Side-chain replacements in an antibody Fv modelled against a GrxA family glutaredoxin

A phenylalanine lying between the two active-site cysteines was the most distinctive residue of the site on the target, a GrxA family glutaredoxin. All structures and binding effects described here, however plausible, were computed and not measured.

Target sequence: MKVVIYGKDQCVFCKRAKQLVEERDVDNEYIDIIETGLGKEGLEKIVGGPVTSVPQIFVDDVHVGGYTDLVSYLNKPNKPEVEE

Starting Fv: VH: EVQLVESGGGLVQPGGSLRLSCAASGFTFSDYDMNWVRQAPGKGLEWVGEILKGTPMPTTHYAESVKGRFTISRDDSKNSLYLQMNSLKTEDTAVYYCARDDQNDDFDDNRARGLDPWGQGTTVTVSS VL: DIVMTQTPLSLSVTPGQPASISCKSSQSLLLGNGYAVLNWVLQKPGQSPQRLIYEMSKRDSGVPDRFSGSGSGTDFTLKISRVEAEDVGVYYCMQYLYSVTFGQGTKLEIK

Here is the predicted structure of the unmutated complex.
């Protein structure tokens, strides 16, 4: 599992998302959309729609949403589908 | 007017249980993370835990001192926050405050302004 | 957990004189552009806590301009330029970057 966090410098929830993935020992990448020059427009292309909040977070290339969505995603139990 | 009102405090013996409520008004309760903070007599403020916004299963986090004994829940349809306290200890004696996390994650106006407002508190006394 | 250390724990001030309260965090609280995720909170006698300052230096609505907050990433100061009688109470610094934590409080009294 790899988490990609798109965020910006003045974003508490971006820092919280980064901290969360570090606490869970999850492979992750943090991309500052201002420092990289990606900007809001670039992020909208990556998300495939309007961006109204930060961070914008992907898990294994799937857009899960923002910080609250990441918390919910990481707290969901994985159920084995093996039935004999 | 944005307002939080706690209730449910009282006297309880060690090992007992108590459920606190916090009634919210004047804002869209479902849009906000909520917190419990306590203050032992003559002592400072101590964070108890938080419950995040979101459905159907809002996430909770707790201070280590209460983890496993306290449970925070919310009912967005009733604009209410709850604290279920089990296995109470004398060191849980405190005034319990609910507080709103005054934040938003909006792209153009991203802010976190800390806790505001605070309720008036409800007193829990754990004593033999 | 981020530890918040407040000094002094008690102040006794003559009315009209300045007061200064220091707070140190065990980790940086900075956002970009120099703002930090720090509240100053006042608890007046017999009252619940109330927010005074957010983002290190921004006064909440209705807070007099004699209150000012400043700091760095780990060192923060609340100043009251001229203490008045209604300023008595306990002042807490509070971080809200990762799991809320409070300083020990500073009791302000009038001499």
């Amino acid at each position: 599992m790899k988490v990609v966090i798109y965020g910006k410098d003045q974003c508490v929830f971006c820092k919280r998302a980064k901290q969360l993935v570090e606490e869970r020992d999850v492979d992750n990448e943090y991309i500052d959309i201002i420092e990289t020059g990606l900007g809001k427009e670039g992020l909208e292309k990556i998300v495939g729609g309007p961006v109204t909040s930060v961070p914008q977070i992907f898990v294994d290339d799937v857009h899960v949403g923002g910080y609250t969505d990441l918390v919910s995603y990481l707290n969901k139990p994985n159920k084995p589908e093996v039935e004999e | 007017e944005v307002q939080l009102v706690e209730s449910g405090g009282g006297l309880v013996q060690p090992g007992g249980s108590l459920r606190l409520s916090c009634a919210a008004s004047g804002f869209t309760f479902s849009d906000y993370d909520m917190n419990w903070v306590r203050q032992a007599p003559g002592k400072g403020l101590e964070w108890v835990g938080e419950i995040l916004k979101g459905t159907p299963m809002p996430t909770t986090h707790y201070a280590e001192s209460v983890k496993g004994r306290f449970t925070i829940s919310r009912d967005d349809s009733k604009n209410s926050l709850y604290l279920q306290m089990n296995s109470l200890k004398t060191e849980d004696t405190a005034v319990y405050y609910c507080a709103r996390d005054d934040q938003n994650d909006d792209f153009d106006d991203n802010r976190a302004r800390g806790l505001d407002p605070w309720g008036q508190g409800t007193t829990v006394t754990v004593s033999s | 957990d981020i530890v918040m250390t407040q000094t002094p724990l008690s102040l006794s001030v003559t009315p009209g004189q300045p007061a200064s309260i220091s707070c140190k965090s065990s980790q940086s609280l900075l956002l970009g552009n120099g703002y930090a995720v720090l509240n100053w909170v006042l608890q007046k006698p017999g009252q619940s806590p109330q927010r005074l300052i957010y983002e290190m230096s921004k006064r909440d609505s209705g807070v007099p301009d004699r209150f000012s907050g400043s700091g760095s990433g780990t060192d923060f100061t609340l100043k009251i330029s001229r203490v008045e009688a209604e300023d008595v109470g306990v002042y807490y610094c509070m971080q809200y970057l990762y799991s809320v934590t409070f300083g020990q409080g500073t009791k302000l009294e009038i001499k």

Numbering runs sequentially along each chain, not by an antibody scheme. Binder residues are marked heavy or light, and unmarked residues belong to the target. At the start, heavy CDR3 reached from C11, V12 and F13 to the loop spanning V51 to V54. Heavy CDR2 lay against V71, while the light chain met D9, Q10 and the helix bearing K15, R16 and Q19. Each step was made on, and compared with, the working design, meaning the best one up to that point.

In step 1, heavy F107Q was predicted to be detrimental to binding and was not kept. This CDR3 phenylalanine had nestled among I33, K40 and V51 to V54, with its backbone hydrogen-bonded to K8 and T52. The glutamine variant could not be placed reliably, so the site's preference for a large nonpolar group was only an inference.

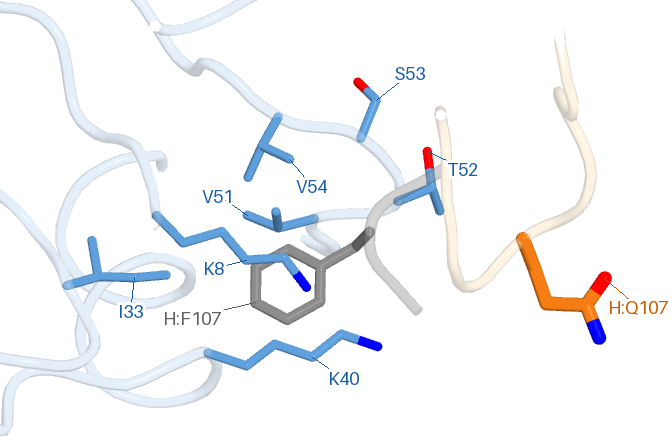
Heavy F107Q is overlaid on the earlier pose near K8, I33, K40 and V51 to V54, with the old side chain gray, the new one orange and target residues blue. Here and below, any dashes link polar atoms that lie close in one sampled model; the description keeps to bonds found in a majority of the models.

With heavy P56Y installed in step 2, the Fv was expected to be an equivalent binder. Neither residue at this CDR2 position made lasting contact with the target, so the ring apparently had nothing to engage. Light V37 lost its contact with V12 at no evident cost, and the proline stayed.

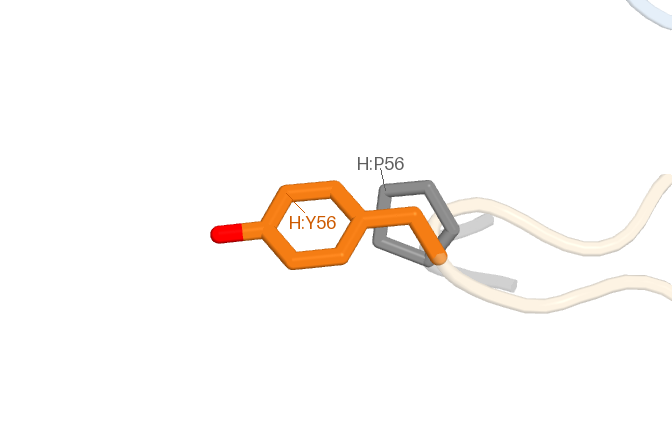
Heavy P56Y is shown with no target residue near enough to draw.

After heavy D105T in step 3, the modelled interface was plausibly more stable, and this variant became the working design. The CDR3 aspartate had touched F13 and S53 and shared a backbone hydrogen bond with V54, whereas threonine kept only the F13 contact. Heavy L52 moved from V71 to Y67 and T68. That repacking may have helped, but the local contacts, mostly losses, did not explain the gain.

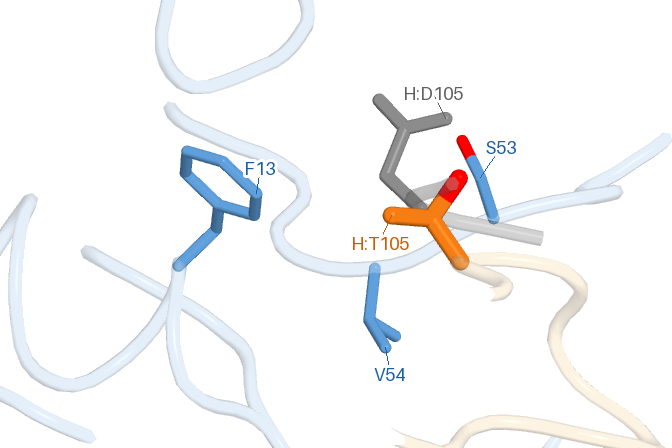
Heavy D105T is shown with F13, S53 and V54.

Benchmarked against the working design, the heavy D33L/D108Y variant of step 4 ranked lower for predicted binding and was dropped. Leucine in CDR1 rested on F13, which the aspartate had only grazed, but heavy T105 lost its own contact there. Tyrosine in CDR3 lay against K40 in place of a salt bridge. Losing the charge pair was a possible cause, although neither replacement was tested alone.

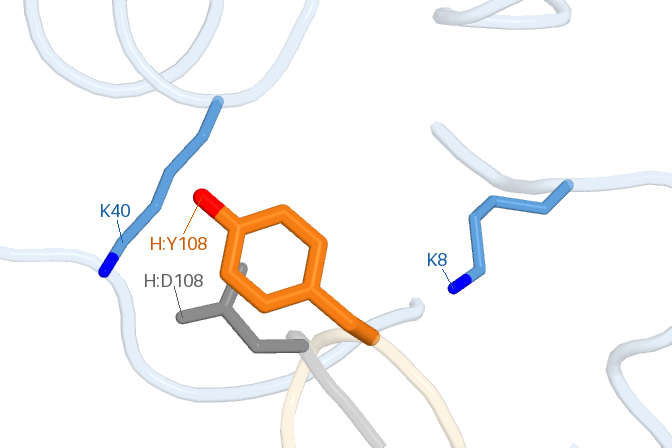
Heavy D108Y is shown with K8 and K40.

Applied in step 5, light Y98F was predicted to be neutral for binding and was not adopted. The CDR3 tyrosine had lain along K15, R16 and Q19, and phenylalanine retained the latter two. The ring therefore seemed sufficient against these long side chains, with little owed to the hydroxyl.

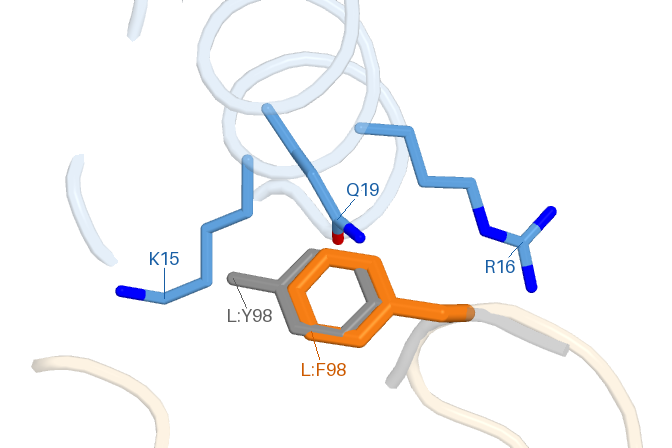
Light Y98F is shown with K15, R16 and Q19.

Carrying heavy T59M/light L31K in step 6, the Fv was expected to be a far inferior binder, and the pair was discarded. Heavy T59 in CDR2 had contacted V71, and light L31 in CDR1 had leaned on Q10 and K15. No dependable arrangement emerged for the variant. A lysine beside K15 could have been repelled, but its effect was inseparable from that of the methionine.

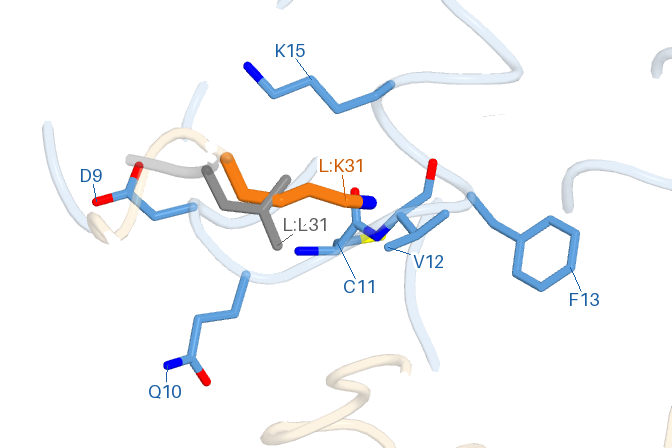
Light L31K is overlaid on the earlier pose beside D9 to F13 and K15.

The interface after heavy T105L/light G32N, in step 7, was computed to be far less stable, leaving the working design unchanged. The threonine had touched F13, and the CDR1 glycine had formed a main-chain hydrogen bond with D9. The variant's placement was uncertain. Either larger side chain might have crowded a close approach, and glycine also permits backbone shapes that most residues resist.

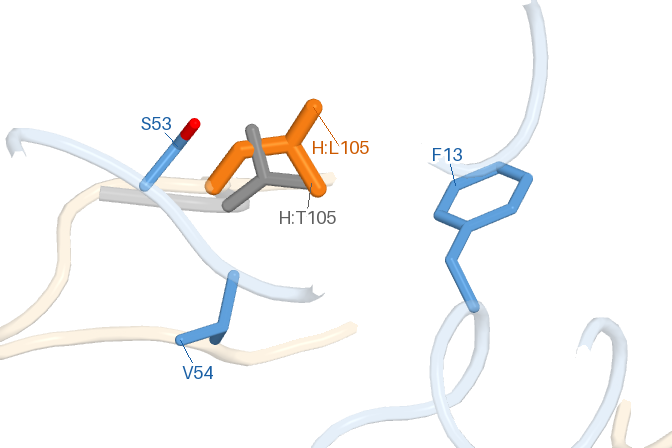
Heavy T105L is shown with F13, S53 and V54.

Against the working design, heavy T105D/A112Y in step 8 ranked far higher for predicted binding and was carried forward. The restored aspartate, beyond touching F13, now met C11 and hydrogen-bonded to the backbone of V12 and F13. These residues begin a helix, where free amide groups suit a carboxylate. Further along CDR3, alanine had reached only V12, while tyrosine covered Q10 as well and bonded to its backbone. Heavy E50 gained a salt bridge with R16 as heavy D108 lost its bridge with K40. Since this design differed from the start only by heavy A112Y, the tyrosine accounted for the net gain, perhaps partly by seating the aspartate differently.

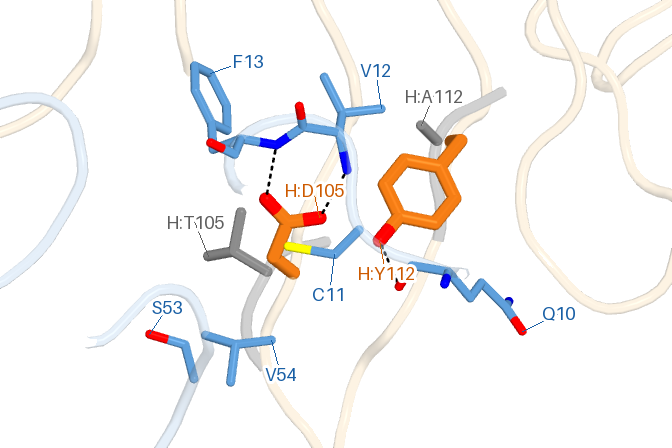
Heavy T105D/A112Y is shown with Q10 to F13, S53 and V54.

In step 9, heavy M57S was predicted to have a neutral effect on binding. The CDR2 methionine had only brushed S72, and serine found no consistent partner, which suggested a peripheral position. Methionine was retained.

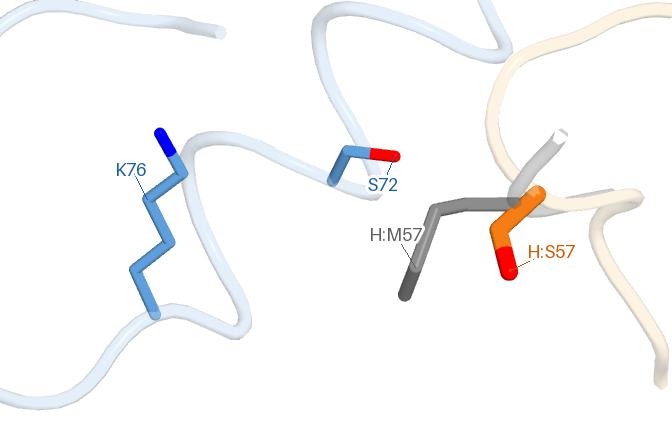
Heavy M57S is shown with S72 and K76.

With heavy Y112R in place for step 10, the Fv was modelled as an inferior binder, so tyrosine stayed. Arginine lay on V12 and F13 but gave up both the packing and the backbone bond at Q10. Heavy D105 also lost its hold on C11 and the start of the helix, supporting the idea that the tyrosine helped to position it.

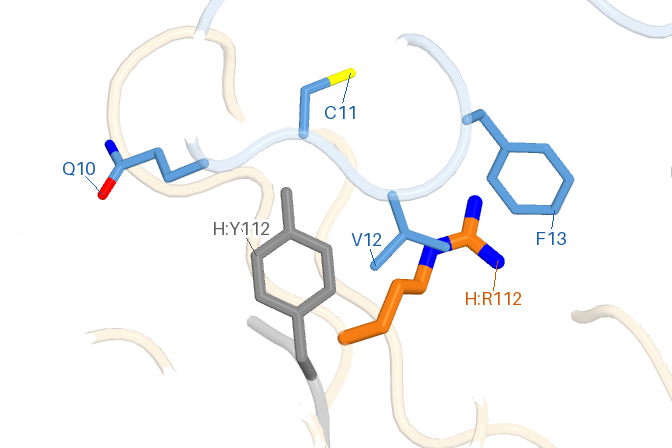
Heavy Y112R is shown with Q10, C11, V12 and F13.

Following heavy Q103P/light L30Q in step 11, the predicted interface was far less stable, and neither replacement was kept. Proline in heavy CDR3 pressed on F13, where glutamine had skimmed V12, F13 and R16, and the light CDR1 position lost its faint contact with K15. The salt bridge from heavy E50 to R16 disappeared, as did the contact of heavy D105 with C11. Proline may have distorted the loop, though the light-chain change could also have contributed.

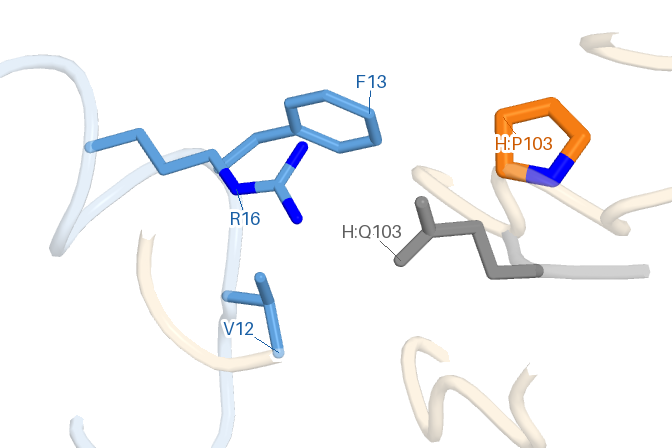
Heavy Q103P is shown with V12, F13 and R16.

Compared with the working design, heavy L52Y in step 12 ranked lower for computed binding and was set aside. Like the CDR2 leucine, tyrosine contacted F13, Y67 and T68, and it added a hydrogen bond to R16. However, heavy E50 lost its salt bridge to that arginine, suggesting that a neutral partner had displaced a more valuable charged one.

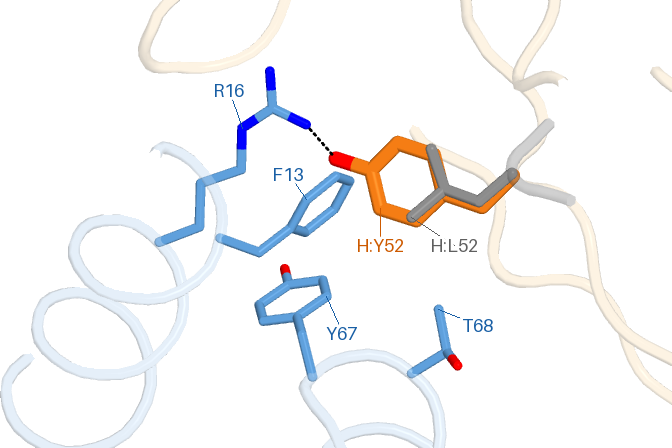
Heavy L52Y is shown with F13, R16, Y67 and T68.

Introduced in step 13, heavy K53I/P58V was predicted to be neutral for binding and was not taken up. Isoleucine, like lysine, only just reached T68, and neither proline nor valine engaged the target. These CDR2 positions probably lay too far out to bury new nonpolar surface.

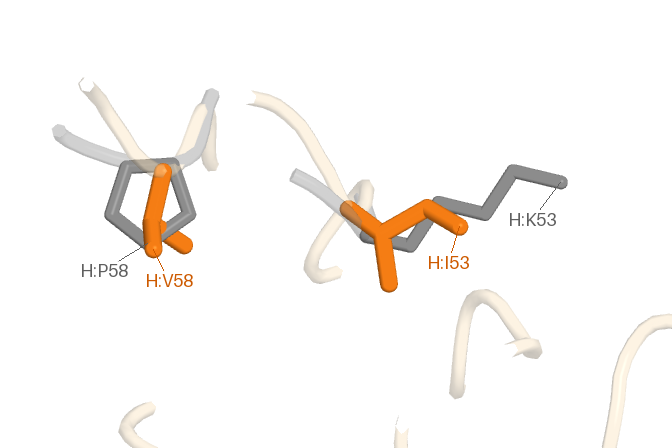
Heavy K53I/P58V is shown with no target residue within drawing distance.

When heavy F107Q was installed in step 14, now alongside heavy Y112, the Fv was expected to be a far inferior binder. Phenylalanine had fitted against I33, K40 and T52 to V54 and paired its backbone with T52. Glutamine scarcely reached T52, the binder shifted, and heavy D105 lost its bonds to V12 and F13. The ring, which was kept, appeared to anchor the whole loop.

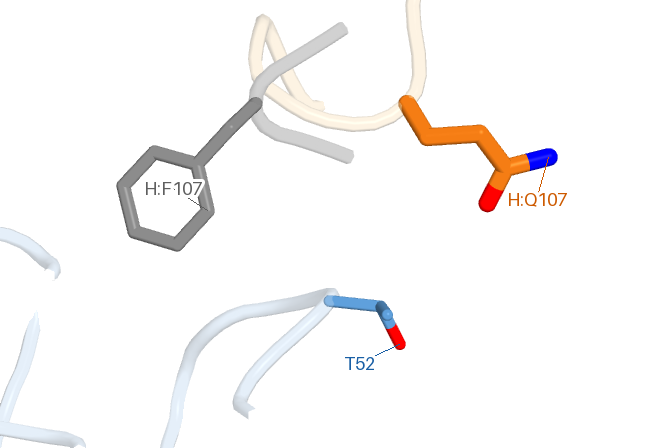
Heavy F107Q is shown near T52, with the old binder superposed on the new pose.

The interface after heavy E50R, in step 15, was modelled as far less stable, and glutamate was retained. The replacement turned a salt bridge between CDR2 and R16 into a close meeting of positive charges. Repulsion was the likely cause, and the disturbance spread, with heavy L52 leaving F13 and heavy D105 losing C11 and its bond to V12.

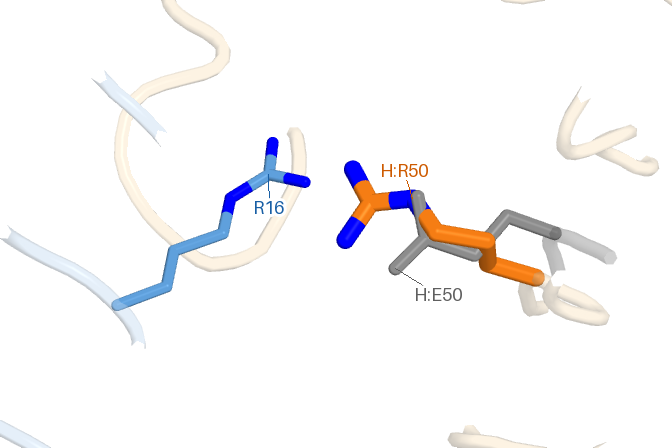
Heavy E50R is shown with R16.

Set against the working design, heavy Y112D in step 16 ranked far lower for predicted binding and was rejected. Aspartate still touched V12 but made neither of the tyrosine's interactions with Q10, and the bridge from heavy E50 to R16 was lost. Because alanine, arginine and aspartate all fared worse here, the advantage seemed to lie in a long aromatic side chain able to donate a hydrogen bond.

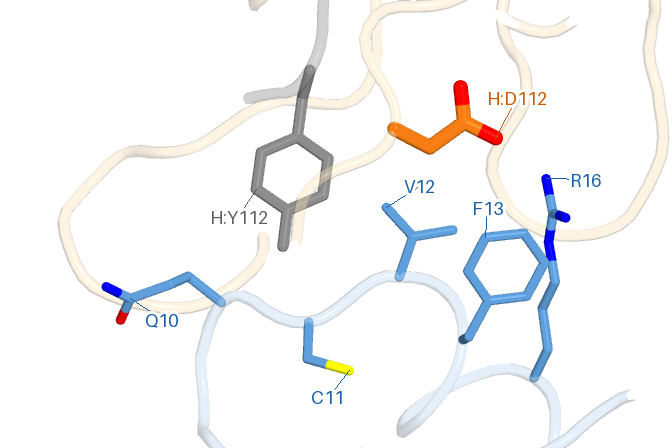
Heavy Y112D is shown with Q10 to F13 and R16.

Applied in step 17, heavy Q103I was predicted to be beneficial for binding and entered the working design. Glutamine had made only glancing contact with V12, F13 and R16, whereas isoleucine settled onto V12 and F13. A branched hydrocarbon plausibly matched this nonpolar patch better than an amide did. The backbone of light Y96 gained a bond to R16, while heavy D105 stopped packing against F13 and heavy N110 against Q10.

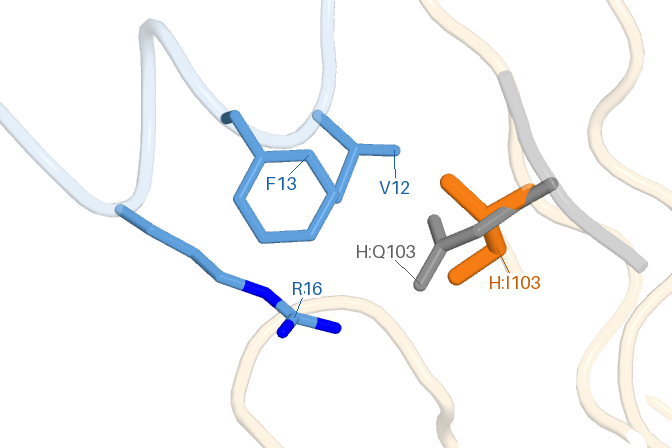
Heavy Q103I is shown with V12, F13 and R16.

The best design overall carried heavy Q103I/A112Y, with heavy D105 restored and the light chain unchanged. It ranked far above the start for predicted binding, and its interface was modelled with confidence.

Final Fv: VH: EVQLVESGGGLVQPGGSLRLSCAASGFTFSDYDMNWVRQAPGKGLEWVGEILKGTPMPTTHYAESVKGRFTISRDDSKNSLYLQMNSLKTEDTAVYYCARDDINDDFDDNRYRGLDPWGQGTTVTVSS VL: DIVMTQTPLSLSVTPGQPASISCKSSQSLLLGNGYAVLNWVLQKPGQSPQRLIYEMSKRDSGVPDRFSGSGSGTDFTLKISRVEAEDVGVYYCMQYLYSVTFGQGTKLEIK

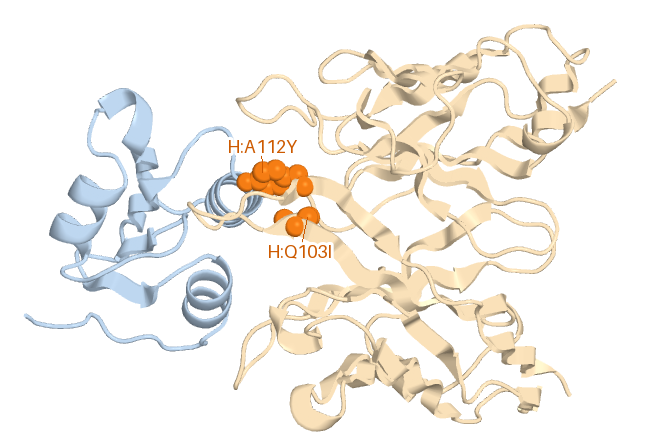
The final complex is shown with the target pale blue, the binder pale orange and the side chains that differ from the start as orange spheres.

The predictions favored an interface carried by heavy CDR3: phenylalanine at heavy 107 against I33, K40 and T52 to V54, tyrosine at heavy 112 over Q10 and V12, and isoleucine at heavy 103 on V12 and F13. With that tyrosine present, aspartate at heavy 105 capped the target helix, although threonine had ranked higher without it. R16 was best met by glutamate at heavy 50, with leucine preferred to tyrosine nearby at heavy 52. Light 98 accepted either aromatic residue tried, and changes at heavy 53 and 56 to 58 made little difference.

The predictions disfavored a polar substitute for heavy F107, a positive charge facing R16, and either charge at heavy 112. Proline at heavy 103, lysine at light 31 and asparagine at light 32 also warranted caution, as did the replacements made with them, though each was seen only as part of a pair.